# Designing a nanobody against urease subunit gamma

Target, urease subunit gamma: MELTPREKDKLLLFTAALVAERRLARGLKLNYPESVALISAFIMEGARDGKSVASLMEEGRHVLTREQVMEGVPEMIPDIQVEATFPDGSKLVTVHNPII

Starting nanobody, numbered sequentially along the chain: EVQLLESGGGLVQPGGSLRLSCAASGRTGGIKIMGWFRQAPGKGREFVATIFWSGVFTYYGDSVKGRFTISRDNSKNTAYLQMNSLRAEDTAVYYCAAARHYTSDYYEEEFYDYWGQGTQVTVSS

All structures and outcomes here are computed predictions, not measurements, and real binding may differ.

## 1. Tyr59Leu

Problem: Can leucine replace an aromatic ring in the binder's CDR2 loop?

Solution: Tyr59Leu is a large predicted loss and is dropped. Tyrosine rests against target Ala25, whereas leucine finds no lasting partner, probably for lack of reach. Binder Phe57 also trades target Leu18 and Glu21 for Ala25.

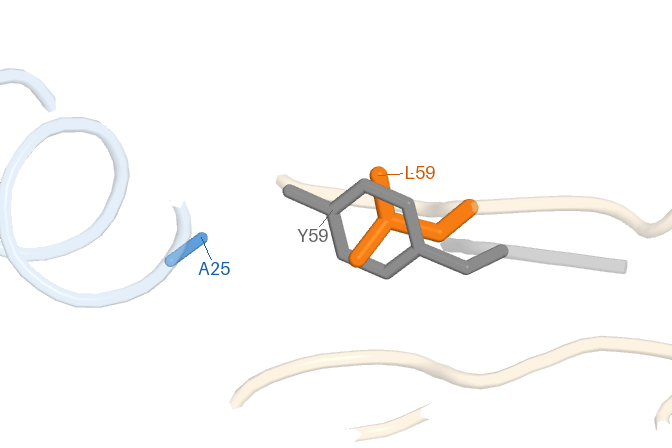
Tyr59Leu beside target Ala25, with the old side chain gray, the new one orange and target residues blue. Here and below, any dashes link polar atoms that lie close in one sampled model; some don't hold up in repeat predictions, and the text doesn't count them.

## 2. Phe57Asp

Problem: What happens when Phe57Asp puts a negative charge in CDR2?

Solution: The substitution is predicted to be neutral and is not kept. Phenylalanine lies against target Leu18, Glu21 and Arg22. Aspartate forms a salt bridge with Arg22 and hydrogen-bonds to its backbone, but repulsion from Glu21 may cancel the benefit.

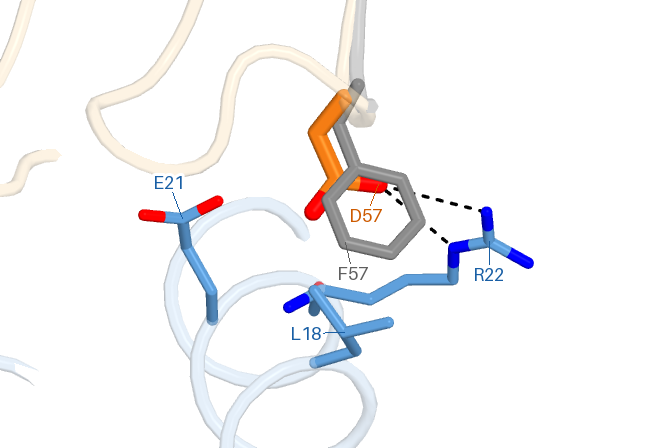
Phe57Asp with target Leu18, Glu21 and Arg22.

## 3. Trp53Arg/Ser54Ala

Problem: How does CDR2 respond to the paired substitutions Trp53Arg/Ser54Ala?

Solution: This mutant scores far below the starting design and is discarded. Tryptophan covers target Ala41, Phe42 and Glu45, and both original residues hydrogen-bond to target Glu21. The mutant cannot be placed reliably, and either substitution could be responsible.

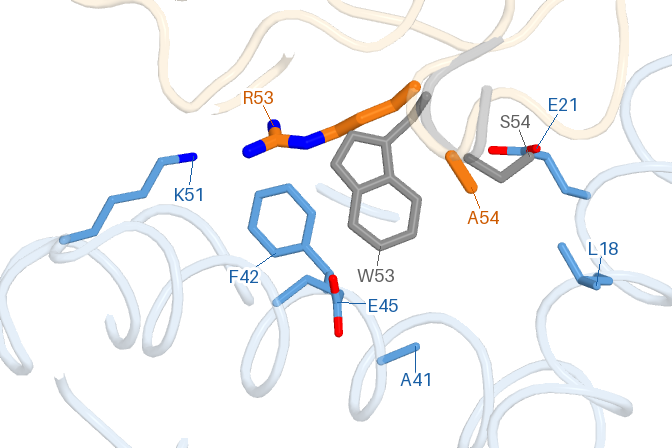
Trp53Arg/Ser54Ala overlaid on the earlier pose, with target Leu18, Glu21, Ala41, Phe42, Glu45 and Lys51.

## 4. Lys32Ile

Problem: Does CDR1 prefer hydrophobic isoleucine to its charged lysine?

Solution: Lys32Ile is strongly disfavored by the calculation, so lysine stays. It touches target Val63, while the mutant has no dependable binding geometry. Isoleucine branches right beside the backbone, a shape that may fit poorly here.

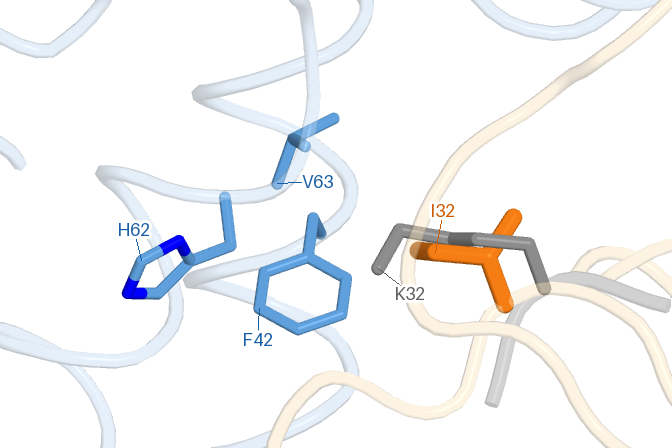
Lys32Ile with target Phe42, His62 and Val63.

## 5. Gly29Arg

Problem: What follows when Gly29Arg adds a long, positive side chain to CDR1?

Solution: It is expected to reduce affinity sharply and is rejected. Glycine only grazes target Lys51 and Glu59; arginine presses against both and against Ser55. These added contacts do not explain the loss, though a positive charge near Lys51 could be costly.

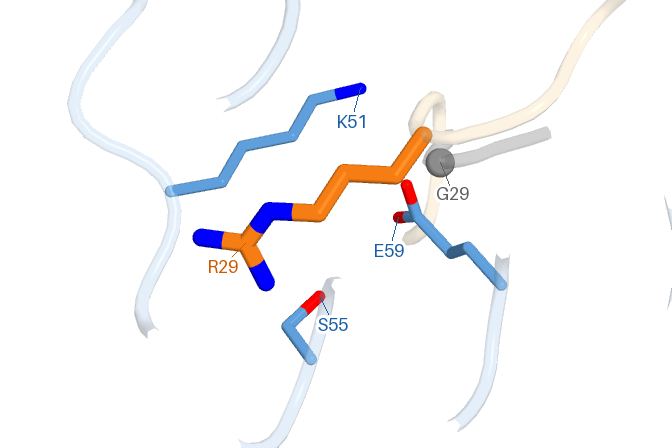
Gly29Arg with target Lys51, Ser55 and Glu59.

## 6. Ser54Asp

Problem: Can aspartate stand in for serine at CDR2 position 54?

Solution: Ser54Asp is predicted to be highly deleterious and is set aside. Serine hydrogen-bonds to target Glu21 through both backbone and hydroxyl. The mutant's placement is uncertain, but replacing a donor with a negative charge plausibly repels that glutamate.

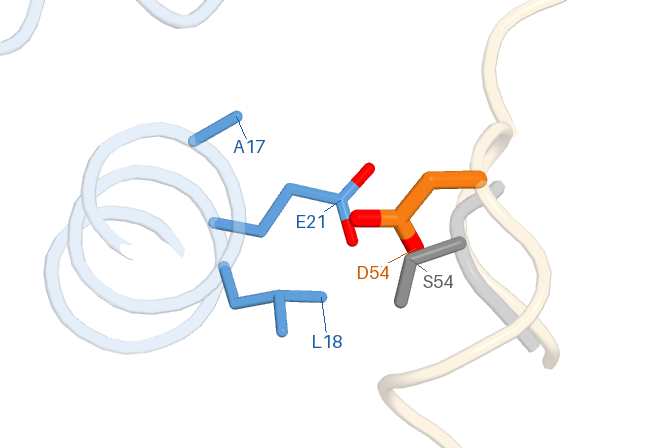
Ser54Asp with target Ala17, Leu18 and Glu21.

## 7. Gly29His

Problem: How does histidine fare at CDR1 position 29?

Solution: Gly29His scores about level with the starting design, so glycine remains. Histidine leans on target Lys51 and Glu59. Being shorter than arginine and mostly uncharged may make it easier to accommodate.

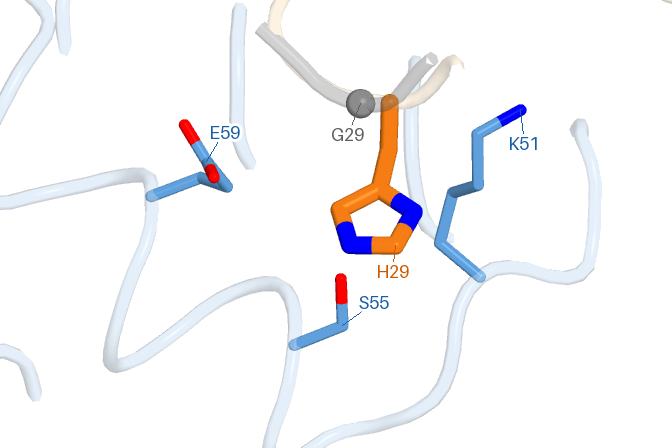
Gly29His with target Lys51, Ser55 and Glu59.

## 8. Ser104Thr

Problem: Does it matter that Ser104Thr adds a methyl group to CDR3?

Solution: The result is a large predicted loss, and serine is retained. Serine skims target Leu24, Ala25, Arg26 and Gly27, where a helix ends. Threonine's branch might crowd this spot, but the mutant yields no trustworthy pose to confirm that.

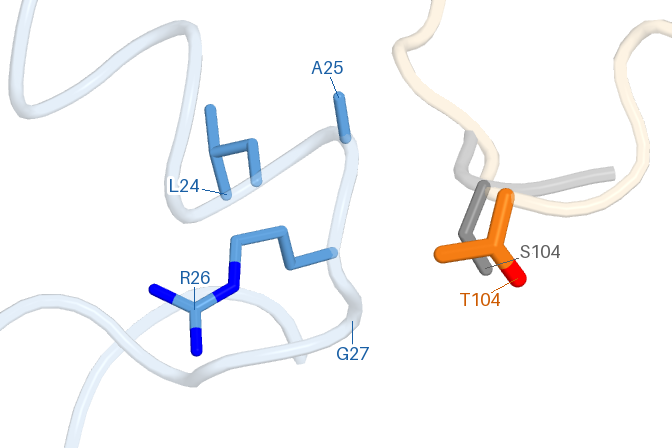
Ser104Thr with target Leu24, Ala25, Arg26 and Gly27.

## 9. Phe57Val

Problem: What does shrinking a hydrophobic CDR2 residue through Phe57Val do?

Solution: It brings a predicted gain, making this mutant the best design so far. Of the ring's target partners, Leu18, Glu21 and Arg22, valine keeps only Arg22. The contacts alone do not account for the gain; a compact, uncharged group may sit more comfortably against this helix.

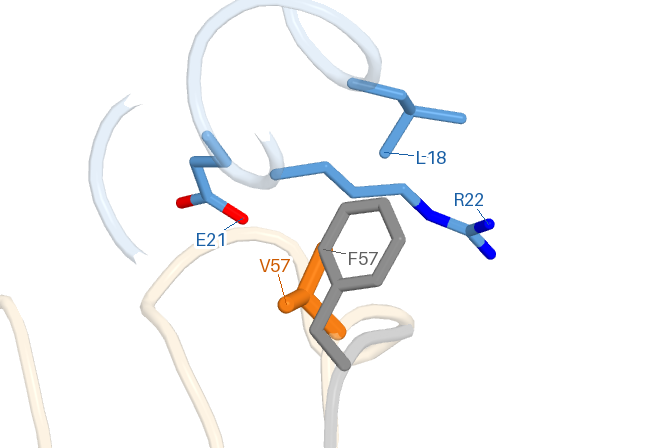
Phe57Val with target Leu18, Glu21 and Arg22.

## 10. Trp53Met/Tyr102Gly

Problem: What if Trp53Met/Tyr102Gly replaces aromatic residues in both CDR2 and CDR3?

Solution: The mutant scores far below the best design so far and is abandoned. It removes the tryptophan from target Phe42, along with a tyrosine that contacts target Glu21, Leu24 and Leu38. No convincing complex emerges. Lost packing is a likely cause, though the two effects cannot be separated.

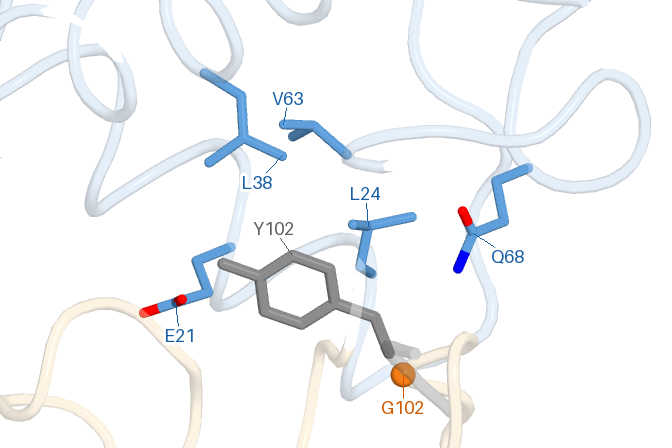
Tyr102Gly with target Glu21, Leu24, Leu38, Val63 and Gln68.

## 11. Phe52Leu/Tyr106Trp

Problem: Phe52Leu/Tyr106Trp shrinks a CDR2 side chain and enlarges one in CDR3; what is the net effect?

Solution: The pair is disfavored by the calculation and is not adopted. Leucine keeps phenylalanine's contact with target Glu21 but loses Ala25. Tryptophan settles on Ala25, which tyrosine only brushes, and hydrogen-bonds to its backbone. Which substitution causes the decline is unresolved.

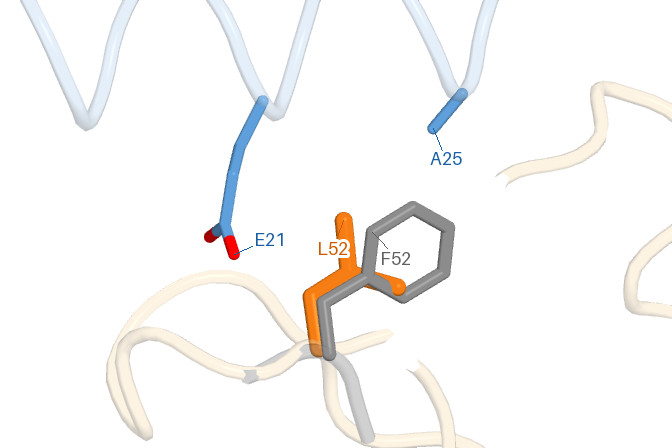
Phe52Leu with target Glu21 and Ala25.

## 12. Lys32Leu

Problem: How does leucine, an isomer of isoleucine, behave at CDR1 position 32?

Solution: Lys32Leu is expected to enhance affinity and is carried forward with Phe57Val. In the preceding design, lysine touches target Phe42 and Val63 and hydrogen-bonds to the backbone of His62. Leucine gives up that bond but keeps both hydrophobic partners, which may prefer an uncharged neighbor. The contrast with isoleucine suggests that the branch point matters too.

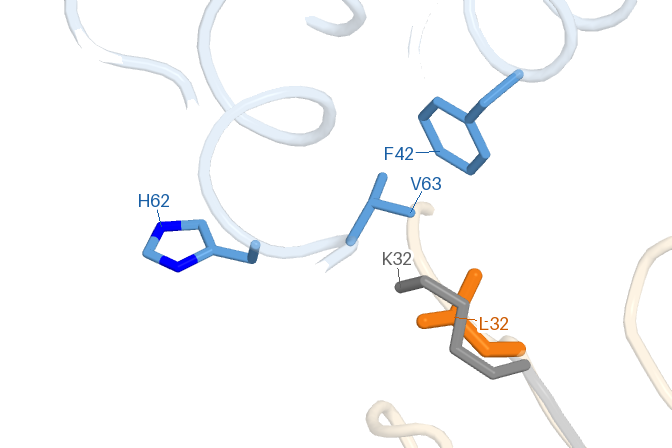
Lys32Leu with target Phe42, His62 and Val63.

## 13. Phe111Tyr

Problem: What comes of adding a hydroxyl to CDR3 with Phe111Tyr?

Solution: The calculation shows no real preference, and phenylalanine stays. Neither ring engages the target consistently, so the hydroxyl presumably has no partner there.

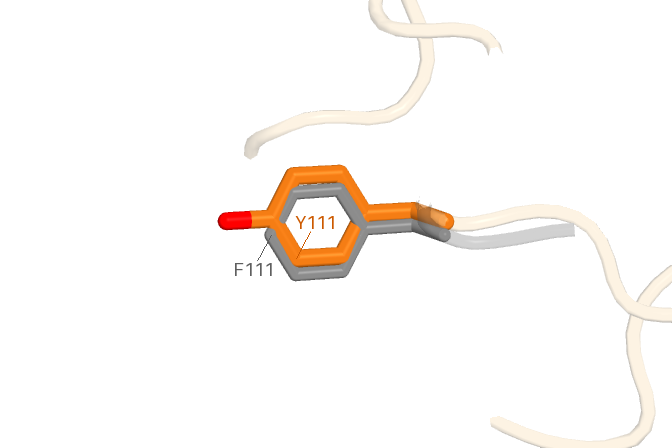
Phe111Tyr, with no target residue near enough to draw.

## 14. Gly30Arg/Ala99Gly

Problem: How does Gly30Arg/Ala99Gly, which adds a side chain in CDR1 and removes one in CDR3, compare?

Solution: The pair is predicted to be beneficial, and both substitutions join the best design so far. Binder Gly30 hardly reaches target Phe42, Lys51 and Glu59, whereas arginine lies against target His62 and hydrogen-bonds to it. Binder position 99 makes no stable target contact either way, but glycine could alter the loop's flexibility, so neither substitution earns sole credit.

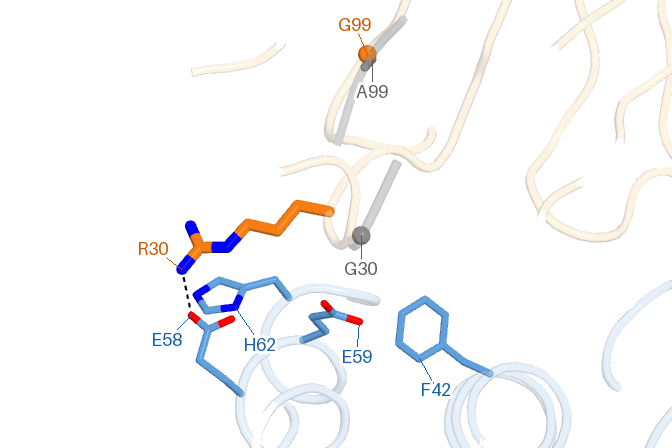
Gly30Arg/Ala99Gly with target Phe42, Glu58, Glu59 and His62.

## 15. Tyr102Asn

Problem: Can the smaller, polar asparagine serve at CDR3 position 102?

Solution: Tyr102Asn is a predicted loss and is left out. Asparagine preserves the contact with target Leu24 and the backbone hydrogen bond to Gln68. It loses the hydrogen bond to target Glu21 and the packing against Glu21 and Leu38, probably because it is too short. Binder Trp53 also parts from target Leu38, and binder Ser104 from target Ala25.

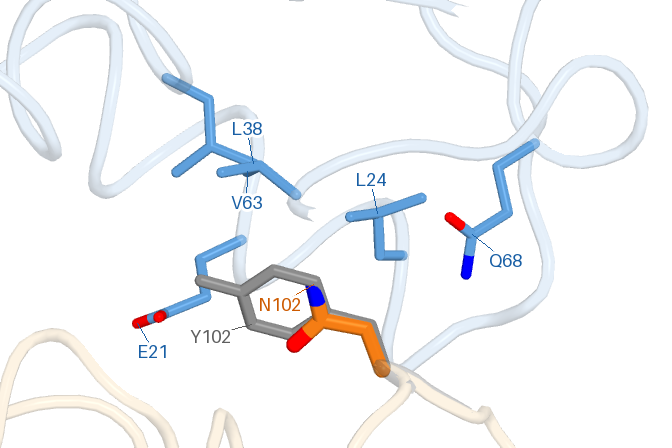
Tyr102Asn with target Glu21, Leu24, Leu38, Val63 and Gln68.

## 16. Arg27Asp

Problem: What does reversing a CDR1 charge through Arg27Asp do?

Solution: Predicted affinity is essentially unchanged, and arginine is kept. It only just reaches target Glu58, and aspartate makes no persistent contact, suggesting a peripheral position.

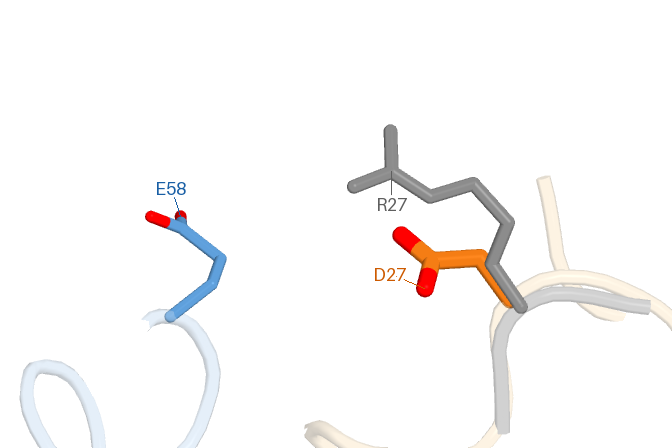
Arg27Asp with target Glu58.

## What this target wants

The best design overall carries Gly30Arg/Lys32Leu/Phe57Val/Ala99Gly. It scores far above the start, and its interface is predicted with confidence.

Final nanobody: EVQLLESGGGLVQPGGSLRLSCAASGRTGRILIMGWFRQAPGKGREFVATIFWSGVVTYYGDSVKGRFTISRDNSKNTAYLQMNSLRAEDTAVYYCAAGRHYTSDYYEEEFYDYWGQGTQVTVSS

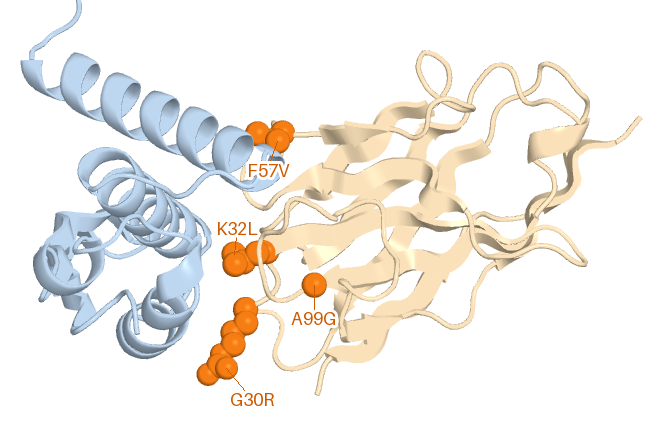
The final complex, with the target pale blue, the binder pale orange and side chains that differ from the start as orange spheres.

The predictions favor a binder that surrounds target Glu21 with hydrogen-bond donors, supplied here by Ser54, Tyr102 and the backbone of Trp53. They also favor keeping aromatic rings against the target's helices: binder Tyr102 on Leu24 and Leu38, and binder Tyr59 on Ala25. Binder Trp53, on target Leu38, Ala41, Phe42 and Glu45, and binder Phe52, on target Glu21 and Ala25, look important too, although they are changed only in double mutants.

Around this core, the calculation prefers a compact valine at binder position 57, beside target Arg22, and leucine at binder position 32, against target Phe42 and Val63. Binder Arg30, which reaches target His62, is favored together with Gly99.

On the binder, the predictions argue against a negative charge at 54, arginine at 29, shortening the tyrosines at 59 and 102, and side chains that branch beside the backbone at 32 and 104.